# Side-chain preferences of a minibinder against FliS

The binding site on FliS, a flagellar export chaperone from Gammaproteobacteria, sets aliphatic and aromatic side chains beside acidic and amide groups. A helical minibinder must cover the nonpolar surface without crowding it or stranding polar groups away from water. All structures and shifts in binding described here are computed from predicted interfaces, not measured.

Target sequence: MRRAIKMYNHMNAQTQLTDASPHKVIQLLMAGAIDRLIKVSAMMENGSGNYHDTLANAIDIILALNSALDMEKGGEISENLNALYDYMQLQLVQANIEKDHKKVDEVVELIKTIKDGWDQISDQV

Starting binder: MSEKVRKKLEELFREAADDPMAMALASAAYMILMFAEDWSDETQEKIIEKYRKKIEKRKKEKEQ

Predicted structure:
């Protein structure tokens, strides 16, 4: 309900909540997840840096997105959305186990695909 | 959204089954429509059809 706003504020270290539309909050969460996962993929590929906190934060954002965007509780659409977000989380966990940055890149492309659609209404309230 | 539009979205998700990228496309359509509840059924159906075409294009590319 307000979980996406709480996650957004946590991500941005005290970004003010005032006047952020629900649409803008979701845009920022998607961008934040993408940015973090791109960094994780680079660190995983290079074998450098400690990406684990950054990866954990990205997974938390994905969970917040799932919670915020599941407006039709129960039913076929809700089940499909949950399955897609579960898939993303499982791929990220497996990527870390295998040190396979390509699984992280796949999740980045999934989120970008969703965000491209979400952004198409960005000129509205 | 109307029941007619919701059923078309459910069909879109069924067409996307077993393909995570197609599921992401279907999810994008759903999210647009949940934000655009005051749009006409015709406009909402055009959004669904736009994403159905993207999914169909992806399926044809995978068959190559």
């Amino acid at each position: 309900m307000r979980r996406a706003i709480k996650m957004y504020n946590h991500m941005n270290a005290q970004t003010q909540l005032t006047d952020a539309s629900p649409h803008k909050v979701i845009q920022l969460l998607m961008a934040g997840a993408i940015d973090r996962l791109i960094k994780v993929s680079a660190m995983m590929e290079n074998g450098s840096g400690n990406y684990h906190d950054t990866l954990a934060n990205a997974i938390d954002i994905i969970l917040a997105l799932n919670s915020a965007l599941d407006m039709e509780k129960g039913g076929e659409i809700s089940e499909n959305l949950n399955a897609l977000y579960d898939y993303m989380q499982l791929q990220l966990v497996q990527a870390n186990i295998e040190k396979d940055h390509k699984k992280v890149d796949e999740v980045v492309e999934l989120i970008k695909t969703i965000k491209d659609g979400w952004d198409q209404i960005s000129d509205q309230v | 959204m109307s029941e007619k539009v919701r059923k078309k979205l459910e069909e879109l998700f069924r067409e996307a089954a077993d393909d995570p990228m197609a599921m992401a496309l279907a999810s994008a359509a759903y999210m647009i429509l949940m934000f655009a509840e005051d749009w006409s059924d015709e406009t909402q159906e055009k959004i669904i059809e736009k994403y159905r075409k993207k999914i169909e294009k992806r399926k044809k590319e995978k068959e190559q």

Residues numbered above 64 belong to the target; the rest belong to the binder unless stated otherwise. Each mutant is built on, and compared with, the baseline, the best design so far.

## 1. p.Arg14Asn, p.Pro20Ala and p.Lys50Tyr

This mutant is predicted to be strongly deleterious. Asn14, in the first helix, loses the salt bridge to target Glu76, while Tyr50 and neighbouring Tyr51, in the third, lack the former hydrogen bonds to Gln120. Ala20, in the second, still meets Tyr87 and Leu110, so the combined polar losses may be responsible.

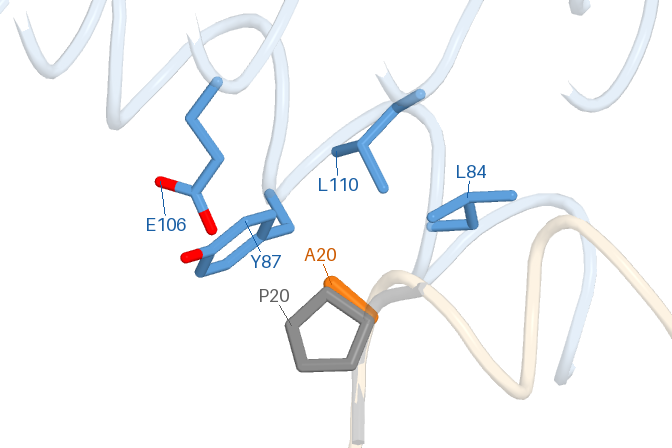
The change p.Pro20Ala, with the old side chain gray, the new one orange, and target residues including Tyr87 and Leu110 blue. In every panel, a dashed line is a polar contact in that particular model; only those that persist from model to model count as bonds in the text.

## 2. p.Pro20Phe, p.Ser27Ile and p.Lys50Gln

The combination underperforms in silico. Phe20 trades target Leu110 for Leu84, and Ile27 rests against Leu81 and Leu84, which serine only grazes. However, Gln50 loses the hydrogen bond to Gln120, binder Phe13 leaves Leu81, and Ala24 leaves Leu110. The added bulk may displace existing packing.

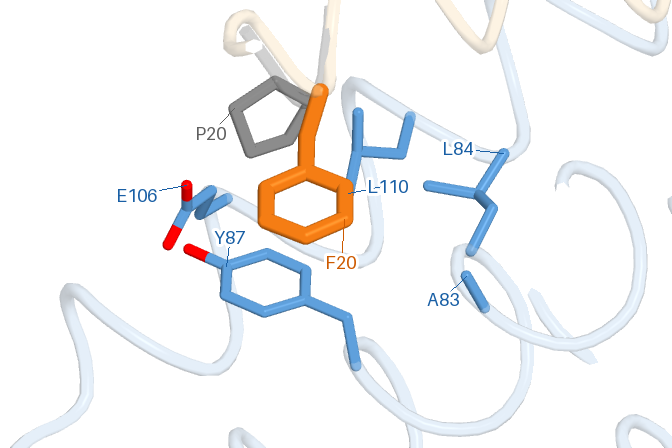
The change p.Pro20Phe beside target Leu84, Tyr87 and Leu110.

## 3. p.Arg14Tyr and p.Pro20Trp

This pair is predicted to be neutral, and the baseline stands. Tyr14 gives up the Glu76 salt bridge, and binder Met23 leaves Leu84. Trp20 keeps target Tyr87 and exchanges Leu110 for Ala83 and Leu84, its broad ring perhaps offsetting those losses.

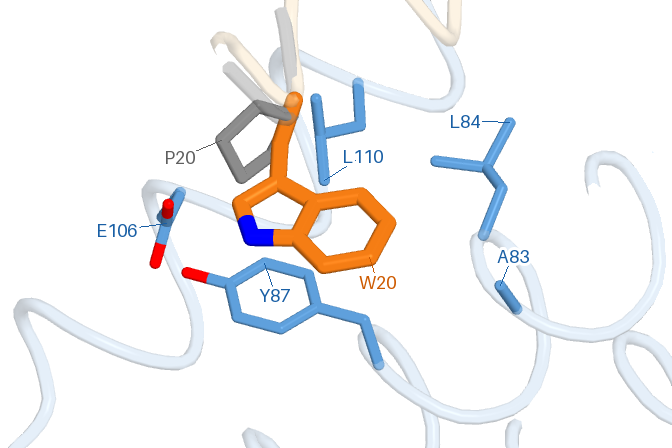
The change p.Pro20Trp with target Ala83, Leu84 and Tyr87.

## 4. p.Leu9Trp, p.Glu10Arg and p.Tyr30Ile

A weaker binder is expected. Arg10 replaces repulsion from target Glu76 with a salt bridge, and Trp9 reaches Glu76 as well as Ile77. Yet Ile30 loses Leu81 and tyrosine's hydrogen bond to the Glu72 backbone, while binder Phe13 leaves Ile77 and Leu81. Lost aromatic packing may outweigh the improved charge pairing.

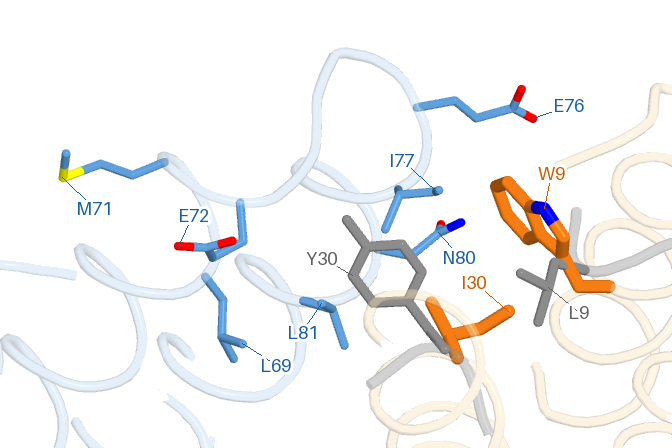
The changes p.Tyr30Ile and p.Leu9Trp near target Glu72, Glu76, Ile77 and Leu81.

## 5. p.Ser27Ala, p.Phe35Tyr and p.Asp41Glu

These changes are predicted to be beneficial and enter the baseline. Late in the second helix, Tyr35 adds target His23 and Trp118 to phenylalanine's contact with Ile121. Ala27 only brushes the target, Glu41 makes no lasting contact, and binder Arg14 loses its packing against Glu76. Wider aromatic coverage is a plausible cause, although no change is isolated.

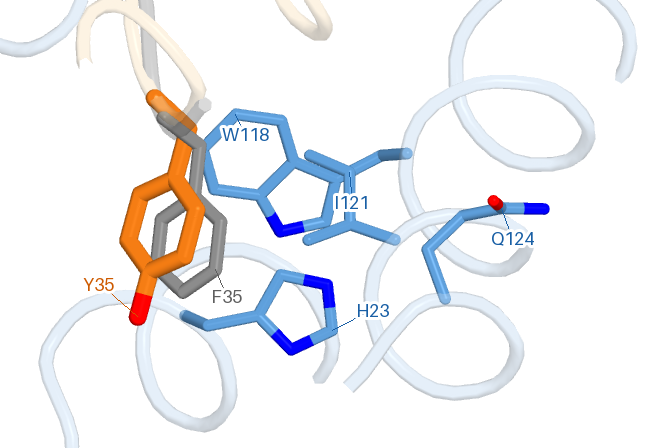
The change p.Phe35Tyr among target His23, Trp118 and Ile121.

## 6. p.Leu25Ile, p.Leu33Val and p.Glu37Pro

The mutant outperforms the baseline in silico and replaces it. Ile25 draws back from target Thr113, while position 33 and loop position 37 stay off the interface. Binder Arg6 loses a salt bridge to Glu72, and Tyr35 leaves Ile121. These contacts do not explain the gain; proline might stiffen the loop.

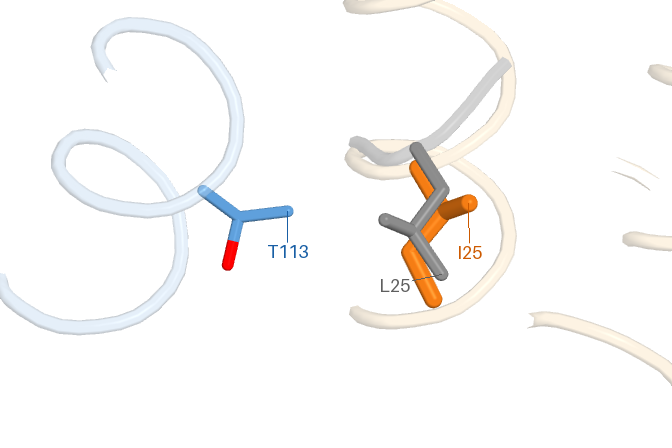
The change p.Leu25Ile beside target Thr113.

## 7. p.Ile32Ser, p.Met34Phe and p.Lys50Asn

By the model, this mutant is far less likely to bind. Ile32 lies against target Gly117 and Gln120, whereas serine offers just a hydrogen bond to the Gly117 backbone. Phe34 retains Met71 and Glu72, and Asn50 loses only a marginal contact with Gln120. Glycine leaves space on a helix surface, which isoleucine may fill better than serine.

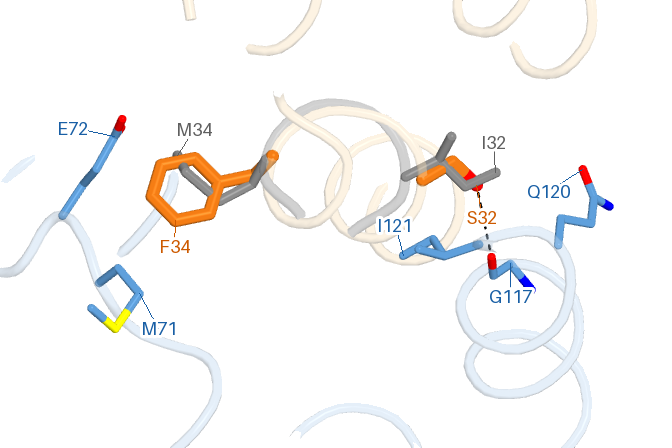
The changes p.Ile32Ser and p.Met34Phe with target Met71, Glu72, Gly117 and Gln120.

## 8. p.Ala29Glu and p.Tyr35Val

A much weaker binder is expected. In the current baseline, Tyr35 hydrogen-bonds to the target's Ala68 backbone and nestles among Leu69, Met71 and Trp118, while Ala29 has no stable contact. The mutant cannot be placed reliably, so its contacts are unknown. Removing the phenol ring or adding a charge to the second helix could each be costly.

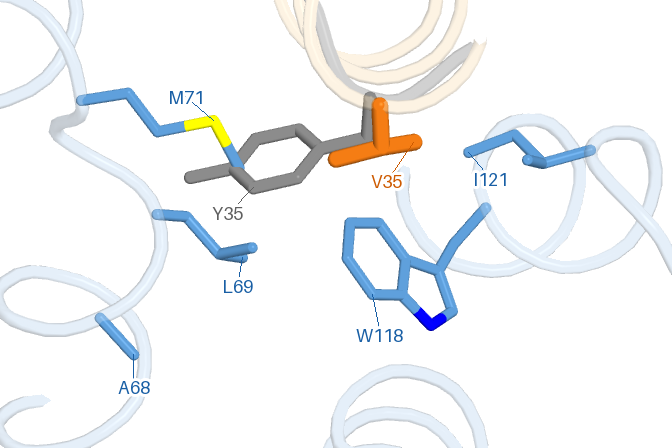
The change p.Tyr35Val with target Ala68, Leu69, Met71 and Trp118.

## 9. p.Arg14Tyr and p.Met31Trp

The predicted effect is deleterious. Trp31 adds target Tyr85 to methionine's contacts with Leu69, Ile114 and Trp118, but Tyr14 forfeits the Glu76 salt bridge, and binder Glu10 no longer rests on Glu76. Since Tyr14 also occurs in neutral mutant 3, crowding by Trp31 is plausible, though unproven.

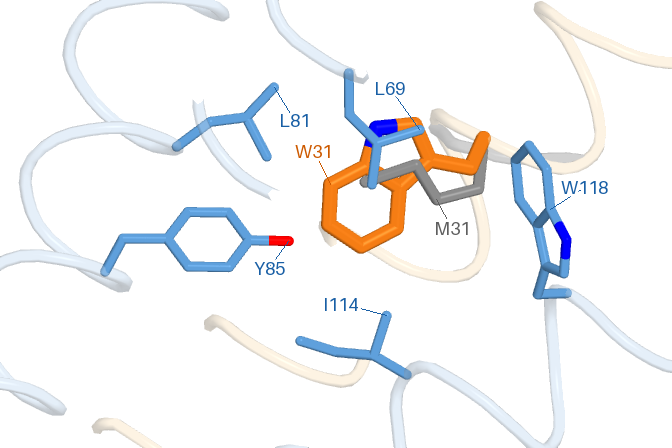
The change p.Met31Trp among target Leu69, Tyr85, Ile114 and Trp118.

## 10. p.Met31Ile and p.Trp39Tyr

This mutant is more likely to bind, by the model, and becomes the baseline. Ile31 keeps target Trp118 but releases Leu69 and Ile114, and loop residue Tyr39 loses tryptophan's contact with Gln124. Those losses do not account for the improvement, though a compact residue at 31 may help the helix settle.

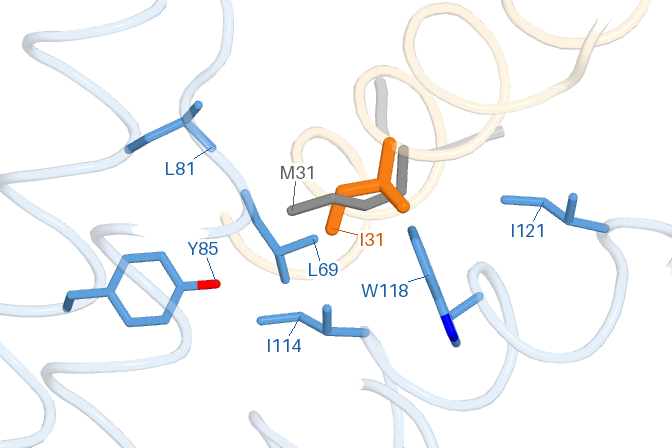
The change p.Met31Ile near target Leu69, Ile114 and Trp118.

## 11. p.Leu9Tyr, p.Glu10Tyr and p.Met21Trp

Together these changes underperform severely in silico. In the baseline, Leu9 and Glu10 meet target Ile77, and Met21 lies across Glu109, Leu110 and Thr113. No dependable arrangement emerges for the mutant, so a poor fit of the larger rings remains conjecture.

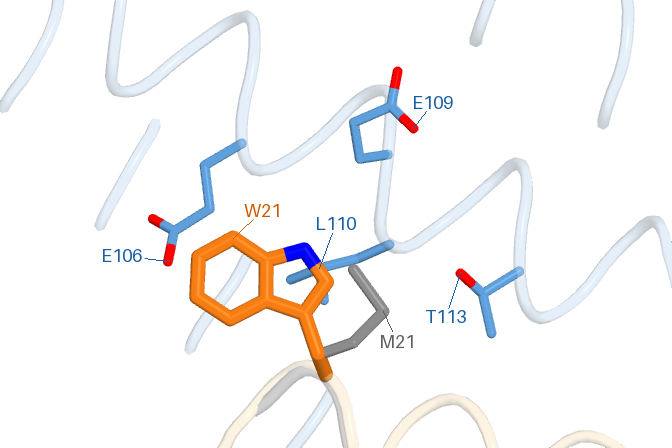
The change p.Met21Trp with target Glu109, Leu110 and Thr113.

## 12. p.Arg6His and p.Pro20Leu

Binding is expected to weaken. His6 engages target Glu72 and Ile77, which arginine only skims, and hydrogen-bonds to Glu72. Leu20 keeps Tyr87 but loses Leu110, while binder Glu10, Met23 and Ala36 lose packing against Glu76, Leu84 and Ile121, respectively. Such scattered losses suggest a shift of the whole binder.

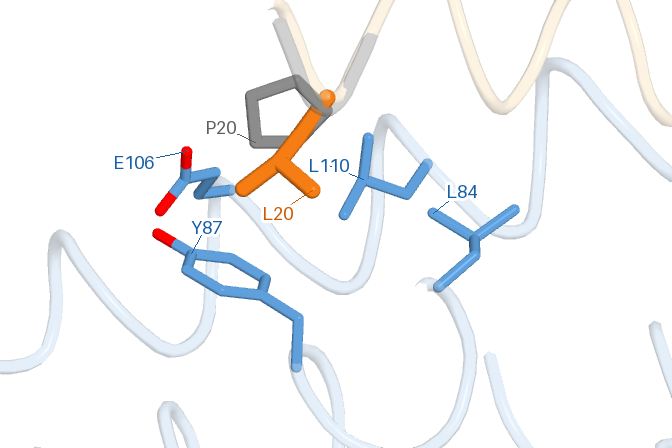
The change p.Pro20Leu beside target Tyr87 and Leu110.

## 13. p.Met34Lys, p.Tyr35Ile and p.Glu41Asp

The model predicts a strongly deleterious result. Lys34 keeps target Met71 and gains a salt bridge to Glu72, while position 41 remains uninvolved. Ile35 retains Met71 and Trp118 and reaches Ile121, but loses Leu69 and the Ala68 backbone hydrogen bond. As in mutant 8, a branched aliphatic residue may be a poor substitute for tyrosine.

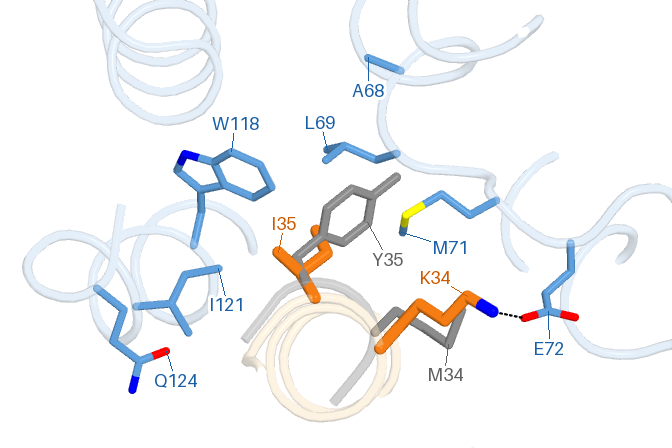
The changes p.Tyr35Ile and p.Met34Lys near target Ala68, Met71, Glu72 and Trp118.

## 14. p.Phe13Thr and p.Ile25Tyr

This pair underperforms in silico. Thr13 keeps target Asn80 and meets Glu76, but abandons the nonpolar Ile77 and Leu81. Tyr25 makes fuller contact with Thr113, although adjacent Ala24 leaves Leu110. Threonine is probably too small and polar to replace the phenyl ring, but either change could contribute.

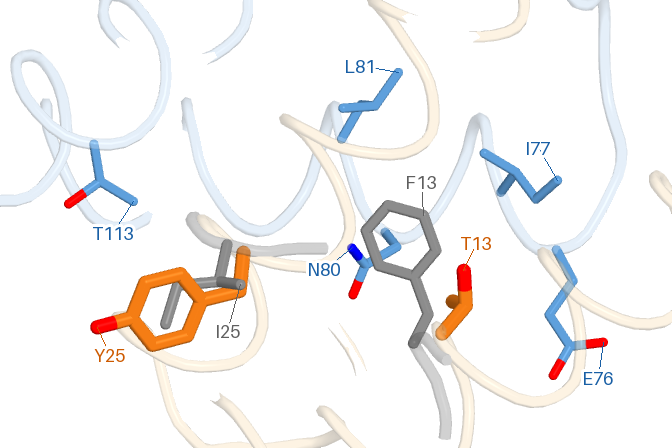
The changes p.Phe13Thr and p.Ile25Tyr with target Ile77, Asn80, Leu81 and Thr113.

## 15. p.Arg6Gln, p.Glu10Asp and p.Ala36Leu

The mutant is expected to be a far weaker binder. The shorter Asp10 keeps a negative charge near target Glu76 without glutamate's packing against Glu76 and Ile77. Gln6 remains peripheral, and Leu36 preserves the Ile121 contact. Uncompensated repulsion may contribute, but the contacts hardly explain so large a decline.

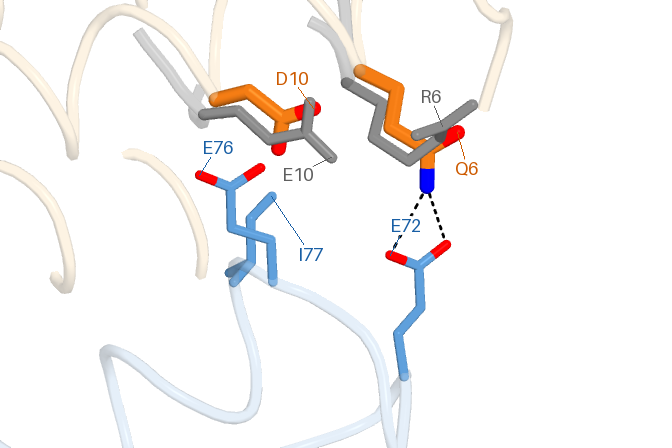
The changes p.Glu10Asp and p.Arg6Gln beside target Glu72, Glu76 and Ile77.

## 16. p.Leu9Trp, p.Glu10Lys and p.Tyr30His

Binding becomes much less likely, by the model. Trp9 loses target Ile77, and His30 keeps it but loses Leu81 and tyrosine's backbone hydrogen bond, which in this baseline goes to Met71. Lys10 touches Glu76 without forming a salt bridge, and binder Arg14 loses its own. As in mutant 4, disturbed packing around Ile77 and Leu81 may outweigh relief from repulsion.

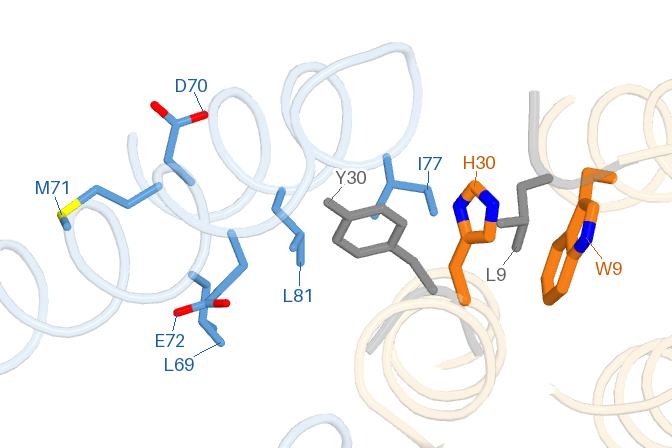
The changes p.Tyr30His and p.Leu9Trp near target Met71, Ile77 and Leu81.

## The resulting design and the preferences of FliS

The best design is mutant 10, which also carries the changes of mutants 5 and 6. It is expected to be a far stronger binder than the start, and its interface is confidently predicted.

Final binder: MSEKVRKKLEELFREAADDPMAMAIAAAAYIIVMYAPDYSEETQEKIIEKYRKKIEKRKKEKEQ

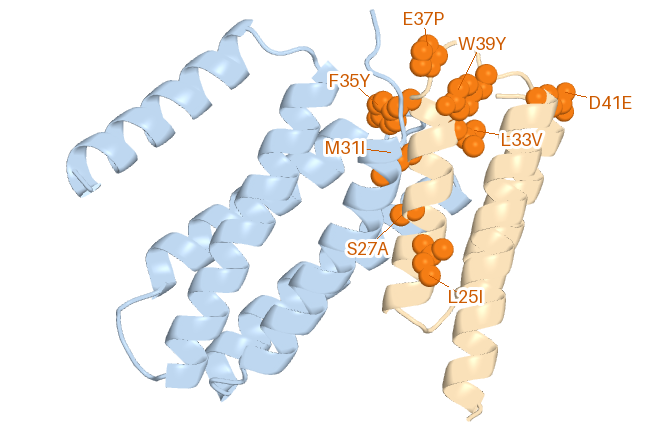
The final complex, with the target pale blue, the binder pale orange, and side chains that differ from the start as orange spheres.

The predictions favor a largely nonpolar second helix bearing tyrosines that hydrogen-bond to the target backbone. Tyr30 bonds to Met71 and covers Ile77 and Leu81 alongside Phe13, with Leu9 also on Ile77. Tyr35 bonds to Ala68 and lies against Leu69, Met71 and Trp118. Between them, moderately sized aliphatic residues appear suitable: Ile31 on Trp118, Ile32 on Gly117 and Met34 on Met71. Binder Pro20, Met21, Met23 and Ala24 cover the surface around Leu84, Tyr87 and Leu110, while Arg14 and Tyr51 supply polar partners for Glu76 and Gln120.

Because the changes come in groups, these preferences are inferences. The predictions disfavor mutants that shrink the aromatics at 13, 30 or 35, put serine at 32, or put large rings at 9 or 31, and no mutant replacing Pro20 improves on its baseline. They favor preserving nonpolar fit and tyrosine hydrogen bonds over gaining a new salt bridge.